# Mutating a minibinder against a creatininase family protein

The starting design was a largely helical minibinder of 64 residues, modelled against a creatininase family protein from Vibrio hepatarius. It lay along a strand of the target and reached onto the neighbouring helices and loops.

Target sequence: MELEVCNEQQAIKLLSEAKVALLPLGATEPHGNHLPLATDTLLATEFAKRIDQHFGEETVLLPTIPFGQVWSLQHFAGAIDIGTELLSELLTKIARNMREYGVDTLAVINTHFGNFDAMKTAARALKAEGVTLISITWPGTRNIALQLQESASPHPSFMHADEIETSLACYLIPDSVDLDSAQANYPEFPPHFSSVPFHWTEFSNTAVLGDPTKASAEKGEKLVQASLEAAIQIITDFKGIRK

Starting design: GEEKLEEMKPFGFVWGVANSEVEDIAKKMAKVDDPDEFFEWLKENYIQFAIGFDSAEELADEFM

Predicted starting complex, target first:
């Protein structure tokens, strides 16, 4: 149930019944010409809504955080980097507020890989206080993505606004996707890319890493169904919500 | 190796890694002796699990 649309009486009831808080976590950064800067935010919101729909009264859906750690892309127009330290503190404080209502588990529904260090830091700090932070980022998708992907990977570990992410968007946020504007981009990575930090403007003309032209809503549906099943299972098994 | 699978599953859940994905990780770990090589594979294939460790040494001490 969505907290932000509740009046005071509705919020009291929702928080008294909820076992897990769902926090959608996005970012503001470029995703090429075919996707909006809000892509991570919109994807996190829509995916978390589907998780919340499954659990009904047992989850409370929090407002989406639309900012994240985006240092790598901060020189592309529209990127807004709040850094790892500030984001970690924000996650920790939100979790502590939820604990005051008896909700001692926060599942962060994250769609941006730059947010990982903040979630890690927050999870460790909260564990000492008896509060659980579960980090959820497209679980269960690796093997099905390998089966579905037609395009070559741009790098063993780095992709952005590519075939897979764009396919997720085609299914979850179809009104925000302009496939006719999609363009592949396979820049040459610098020789020390794994050893020292680079802003992506130093080696790429666009934020795109990969080939979004191969994306489809059909691929997105399969990816989301697999990931939703995995996310539901993780939350169910860890917290024991299902009886 | 694979004998650590049941210990790895609770760790995987905190980092959003499904049981079937932890099974893939355990199978790969059984085939690779070098912790640095395994940790690089893990970062490429299951970054969510890799982020739970500060280094290849920490991962090796815990599960290898």

Binder residues Val14 and Gly16 formed backbone hydrogen bonds with Ser135 in the target strand. Nearby, the binder's Phe13 rested on the target helix bearing Ile234 and Asp237, while binder residues between Ile47 and Asp54 met the target's Phe116, Lys120 and Arg124. All structures and effects described here came from computation, and none from experiment.

Each trial was built on, and compared with, the best design so far, called the parent sequence.

## Trial 1: Ile47Pro

Introducing Ile47Pro lowered predicted binding. Ile47, in the binder's fourth helix, had leaned against target Phe116, and the variant could not be placed reliably. Proline probably sacrificed that hydrophobic contact or distorted the helix. The mutation was discarded.

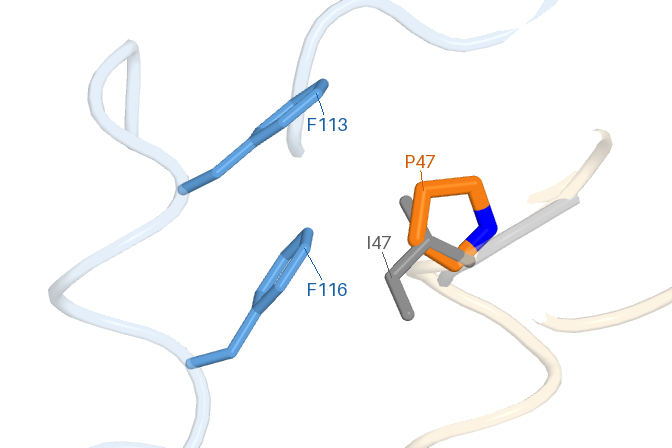
Ile47Pro beside target Phe113 and Phe116, with the old side chain in gray, the new one in orange and target residues in blue. Dashes in these pictures mark polar contacts in a single prediction; the description keeps to bonds found in a majority of the models.

## Trial 2: Phe53Leu

Against the parent sequence, Phe53Leu was predicted to bind far more weakly. This binder loop residue had hydrogen-bonded to target Lys120 through its backbone, which leucine could also do, yet no dependable complex emerged. The contact did not explain the loss, although the ring may have supported the loop's shape. Phe53 was retained.

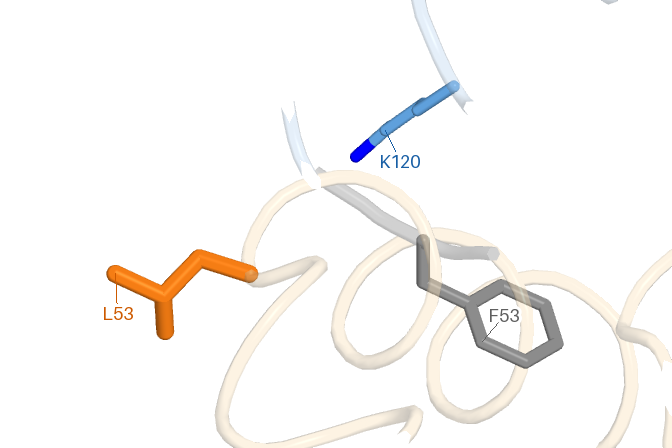
Phe53Leu near target Lys120, with the variant superimposed on the parent's pose.

## Trial 3: Pro10Tyr

In the calculations, Pro10Tyr appeared to boost binding. Proline, in the binder's first helix, had made no lasting contact, whereas tyrosine lay against target Ile241. Elsewhere, binder Asn19 gained a backbone hydrogen bond to target Gln233. The ring plausibly helped by covering a hydrophobic side chain, and removing proline may also have steadied the helix. This variant became the parent sequence.

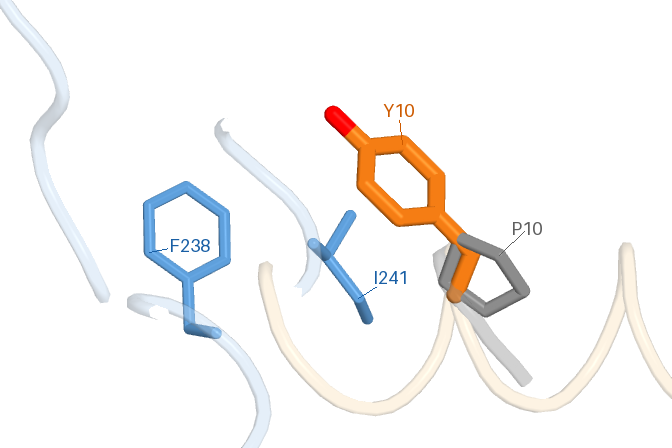
Pro10Tyr with target Phe238 and Ile241.

## Trial 4: Val14Ile

Carrying Val14Ile, the binder was impaired in predicted binding relative to the parent sequence. Both residues, in the first helix, formed the backbone hydrogen bond with target Ser135. Isoleucine also reached target Phe238, which valine no longer steadily touched in this parent. These seemingly favorable contacts did not account for the result, and valine stayed.

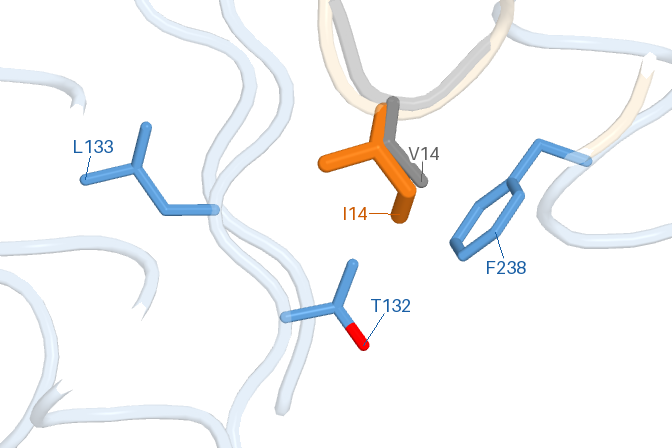
Val14Ile with target Thr132, Leu133 and Phe238.

## Trial 5: Glu58Gln

Glu58Gln merited a look because it greatly impaired modelled binding. Glu58, in the binder's fifth helix, had no persistent partner on the target, yet the variant's placement became uncertain. No direct contact explained this. The negative charge may have stabilized the binder or attracted the target's basic residues from a distance. The parent sequence was kept.

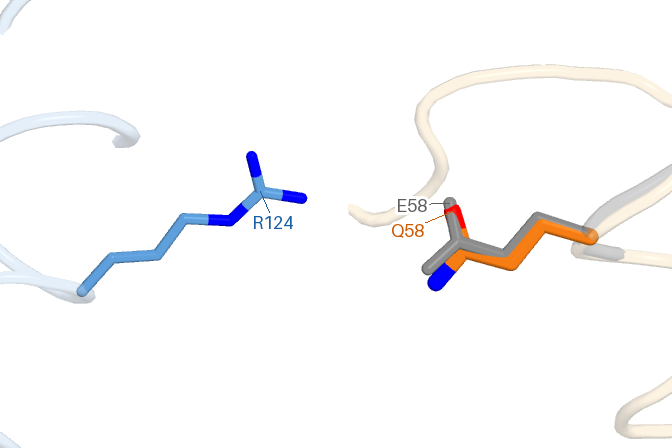
Glu58Gln with target Arg124.

## Trial 6: Phe13Tyr, Ser20Asp and Glu44Ile

Introducing Phe13Tyr, Ser20Asp and Glu44Ile together raised predicted binding. In the binder's first helix, Tyr13 preserved the ring's contacts with target Ile234, Asp237 and Ile241, though not Phe238, and added a hydrogen bond to Asp237. A ring bearing a hydroxyl suits such a mixed hydrophobic and acidic surface.

Binder Asp20, in the second helix, stayed clear of the target as serine had. In the third helix, Glu44 had rested on target Pro156, while isoleucine only grazed Pro156 and Ser157. The gain could not be assigned to any single mutation, and all three were carried forward.

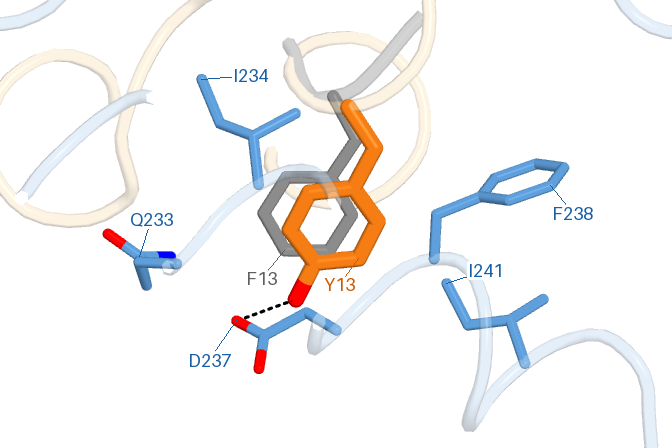
Phe13Tyr among target Gln233, Ile234, Asp237, Phe238 and Ile241.

## Trial 7: Asp54Tyr

Compared with the parent sequence, Asp54Tyr was far weaker in computed binding. From a binder loop, Asp54 had formed salt bridges with target Lys120 and Arg124. A bulky, neutral tyrosine cannot supply that charge pairing, which probably explained why the variant found no convincing position on the target. Aspartate was retained.

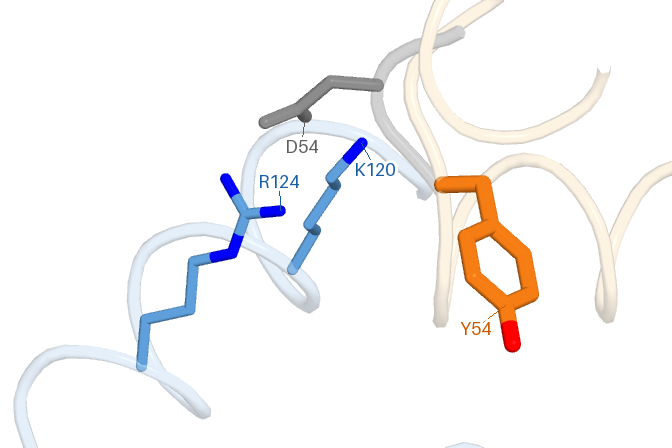
Asp54Tyr near target Lys120 and Arg124, with the variant overlaid on the parent's pose.

## Trial 8: Phe53Gln

According to the modelling, Phe53Gln appeared to compromise binding severely. The parent's backbone hydrogen bond to target Lys120 could not be assessed in the poorly defined complex. Since both hydrophobic leucine and polar glutamine had fared badly, this binder loop seemed to depend on the size or shape of the aromatic ring. The mutation was dropped.

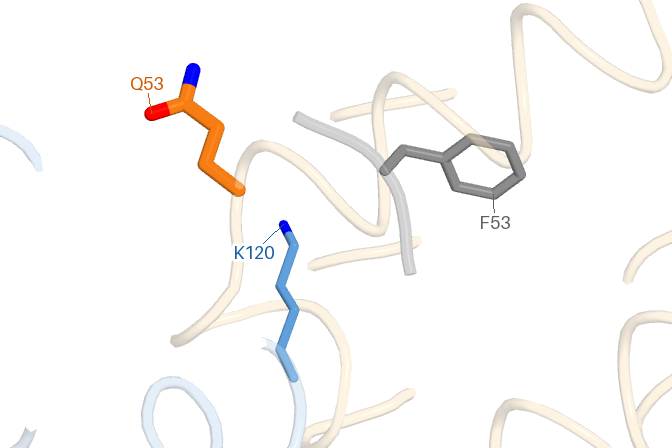
Phe53Gln near target Lys120, with the variant superimposed on the parent's pose.

## Trial 9: Tyr46Trp

With Tyr46Trp, the binder was greatly impaired in predicted binding. Tyr46, in a binder loop, had lain against target Arg142, a common pairing for an aromatic ring. Tryptophan is also aromatic but gave no trustworthy arrangement, suggesting that its larger ring fitted poorly or that the hydroxyl mattered. Tyrosine stayed.

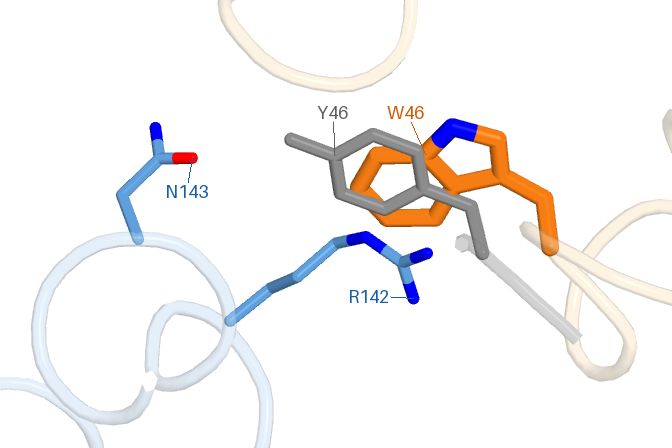
Tyr46Trp with target Arg142 and Asn143.

## Trial 10: Val14Ile

Val14Ile deserved another look because, in the current parent sequence, it improved predicted binding. As before, isoleucine kept the backbone hydrogen bond to target Ser135 and added contact with target Phe238. This time, binder Ile47 also reached target Phe113.

The parents in trials 4 and 10 differed only by Phe13Tyr, Ser20Asp and Glu44Ile, so the effect of the extra methyl group evidently depended on its background. Neighbouring Tyr13 may have altered how the binder sat, but no variant isolated that possibility. Ile14 was carried forward.

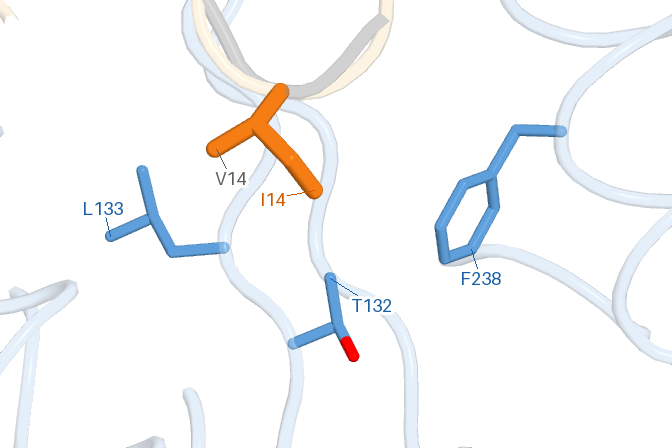
Val14Ile in the later parent, with target Thr132, Leu133 and Phe238.

## Trial 11: Ile14Gln, Asn19Asp and Asp54Glu

Introducing Ile14Gln, Asn19Asp and Asp54Glu sharply lowered predicted binding. Binder Gln14 kept the bond to target Ser135 and added one to the backbone of target Leu133, but gave up the hydrophobic contact with Phe238. In the binder's second helix, Asn19 had by now formed a hydrogen bond to target Asp237. Aspartate still bonded to target Gln233 but placed a like charge beside Asp237.

Binder Glu54 preserved the salt bridges to target Lys120 and Arg124 and also pressed against the arginine, while binder Ile47 lost target Phe113. Poorer packing and charge repulsion were plausible causes, though they could not be separated. None of these mutations was kept.

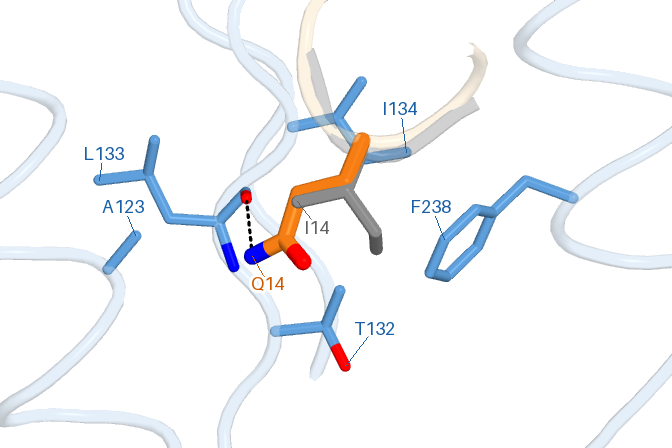
Ile14Gln among target Ala123, Thr132, Leu133, Ile134 and Phe238.

## Trial 12: Ile44Asn

Set against the parent sequence, Ile44Asn was much weaker in modelled binding. Isoleucine in this parent sat against target Pro156. Asparagine kept that contact and added a hydrogen bond to target Ser157, but binder Ala18 lost touch with target Ala230. The new bond may have shifted the binder, or failed to repay the cost of stripping water from an amide. Ile44 remained.

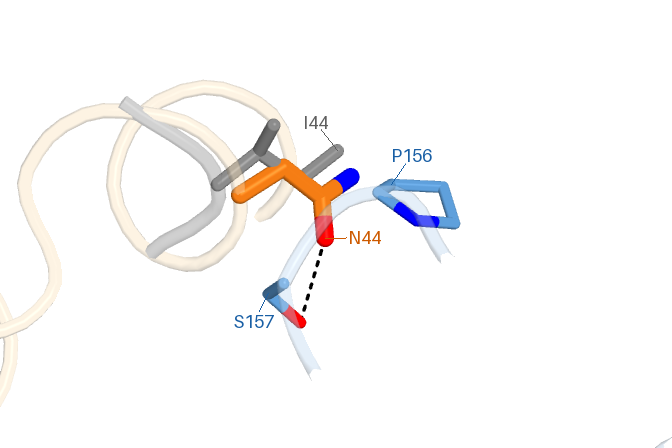
Ile44Asn with target Pro156 and Ser157.

## Trial 13: Tyr10Ala

By the calculations, Tyr10Ala appeared to compromise binding heavily. Binder Tyr10 had covered target Phe238 and Ile241, whereas alanine made no stable contact. Binder Ala18 and Ile47 also parted from target Ala230 and Phe113, respectively. Because alanine favors helices, the result suggested that tyrosine contributed through its side chain, beyond any benefit of replacing proline. Tyrosine was kept.

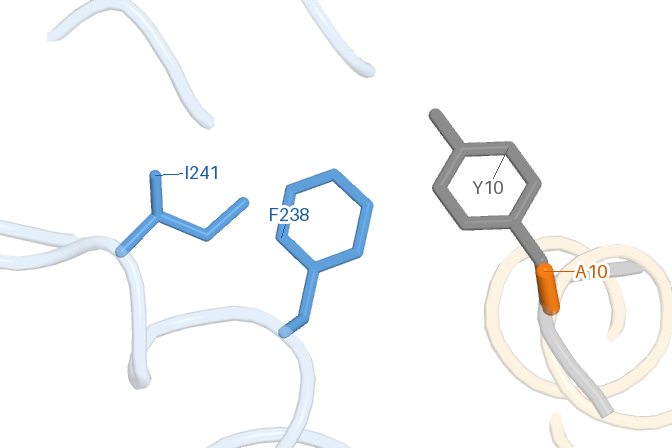
Tyr10Ala with target Phe238 and Ile241.

## Trial 14: Lys27Glu

Carrying Lys27Glu, the binder was essentially unchanged in predicted binding. Neither residue at this position in the second helix engaged the target consistently, which fitted its tolerance of a charge reversal. With no clear gain, the parent sequence stood.

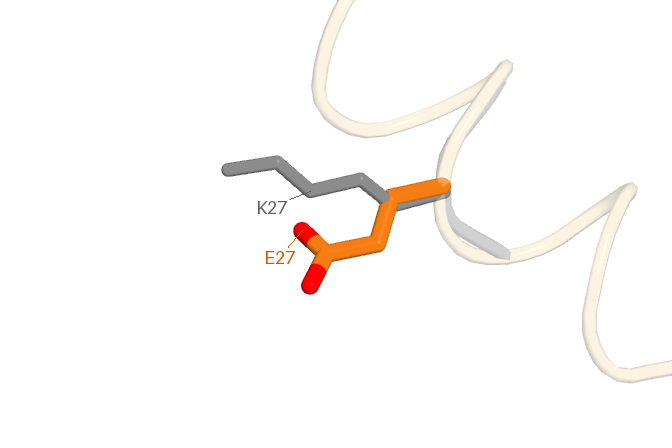
Lys27Glu, with no target residue near enough to be drawn.

## Trial 15: Trp15Tyr

Trp15Tyr was worth examining because it strongly impaired computed binding. Trp15, in the binder's first helix, had rested against target Lys120, and the variant lacked a well-defined binding mode. The broad indole ring can cover a lysine's hydrocarbon chain and attract its charge, and the smaller tyrosine probably did so less well. The mutation was rejected.

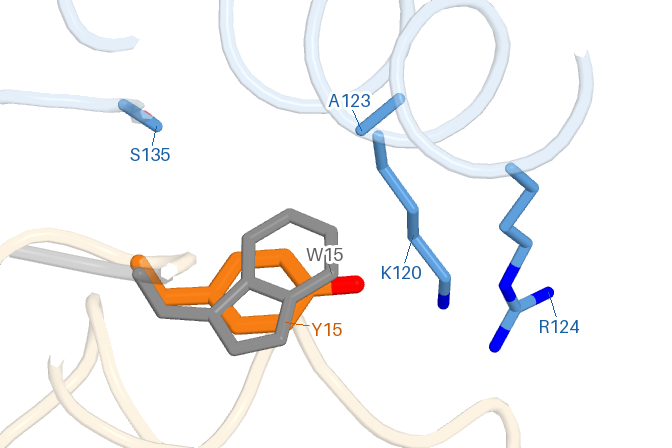
Trp15Tyr with target Lys120, Ala123, Arg124 and Ser135.

## Trial 16: Gln48Glu

Introducing Gln48Glu greatly lowered predicted binding. From the binder's fourth helix, Gln48 had touched target Phe116 and hydrogen-bonded to the backbone of target Thr137. The variant could not be positioned with confidence. Glutamate has nearly the same shape but lacks the amide's hydrogen bond donor, and its charge was probably unwelcome beside the ring. Glutamine stayed.

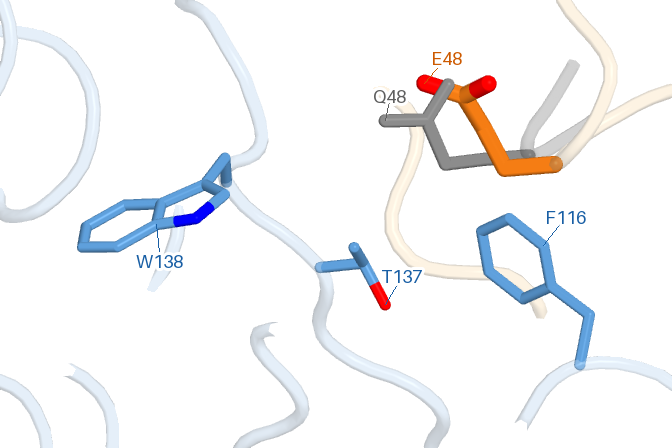
Gln48Glu with target Phe116, Thr137 and Trp138.

## Trial 17: Gly16Pro

Relative to the parent sequence, Gly16Pro was predicted to bind far more weakly. Gly16, in a binder loop, had paired backbone to backbone with target Ser135, and proline yielded no reliable complex. Its missing amide hydrogen and restricted backbone angles probably disrupted that pairing. Glycine was retained.

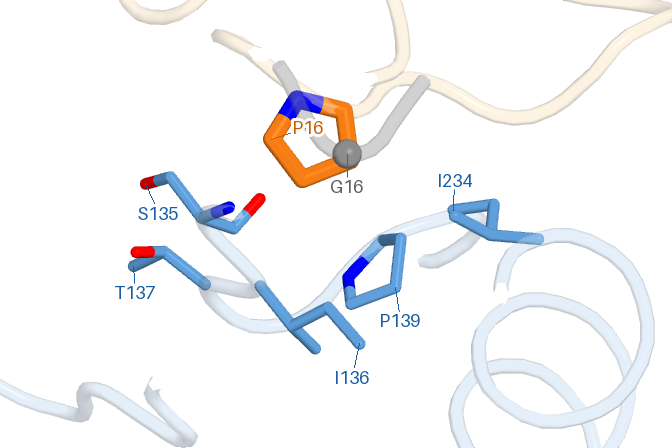
Gly16Pro with target Ser135, Ile136, Thr137, Pro139 and Ile234.

## Trial 18: Glu21Gln

In the modelling, Glu21Gln appeared to compromise binding severely. Glu21, in the binder's second helix, had nestled against target Gly140 and hydrogen-bonded to its backbone. With glutamine, the binder's position was uncertain, perhaps because a neutral amide accepts such a bond less strongly than a carboxylate. The parent sequence was kept.

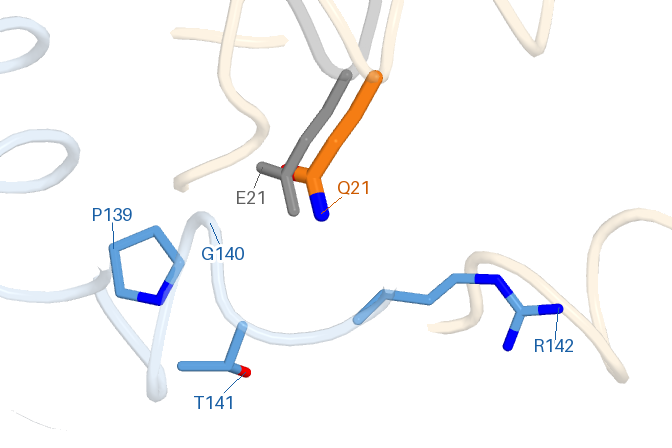
Glu21Gln with target Pro139, Gly140, Thr141 and Arg142.

## The combined design: Pro10Tyr, Phe13Tyr, Val14Ile, Ser20Asp and Glu44Ile

The best design overall arose in trial 10. Its predicted binding was far better than that of the starting design, and its interface was modelled with confidence.

Final sequence: GEEKLEEMKYFGYIWGVANDEVEDIAKKMAKVDDPDEFFEWLKINYIQFAIGFDSAEELADEFM

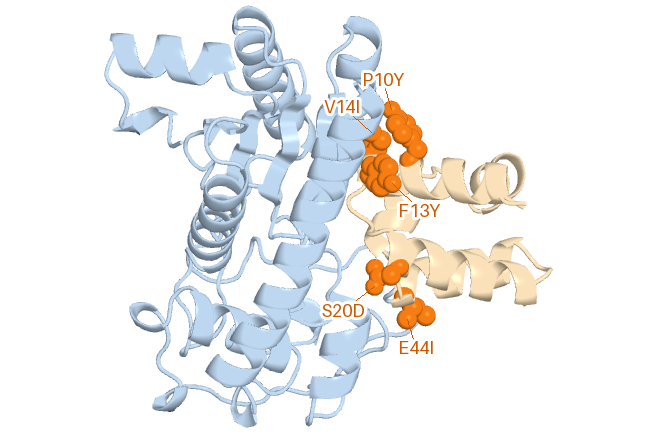
The whole final complex, with the target in pale blue, the binder in pale orange and side chains that differ from the start as orange spheres.

## What the target wanted from a binder

The predictions favored hydrophobic cover for the target helix bearing Ile234, Phe238 and Ile241. The binder supplied it with tyrosines at positions 10 and 13, the latter also bonding to target Asp237, and with isoleucine at 14, which helped only in the later background. Beside this patch, binder residues 14 and 16 paired with the backbone of target Ser135, with glycine preferred to proline at 16.

Around target Lys120 and Arg124, the predictions favored a binder with tryptophan at 15, phenylalanine at 53 and aspartate at 54, along with glutamate at 58 despite its lack of direct contact. Target Phe116 was best served by isoleucine at 47 and neutral glutamine at 48. Target Gly140, Arg142 and Pro156 were matched by glutamate at 21, tyrosine at 46 and isoleucine at 44, respectively.

The predictions disfavored proline at binder positions 16 and 47, resized rings at 15 and 46, loss of the rings at 10 and 53, and exchanges between acid and amide at 21, 48 and 58. An acid facing target Asp237 was also suspect, although it was never tested alone. New hydrogen bonds did not rescue predicted binding in variants that lost hydrophobic packing.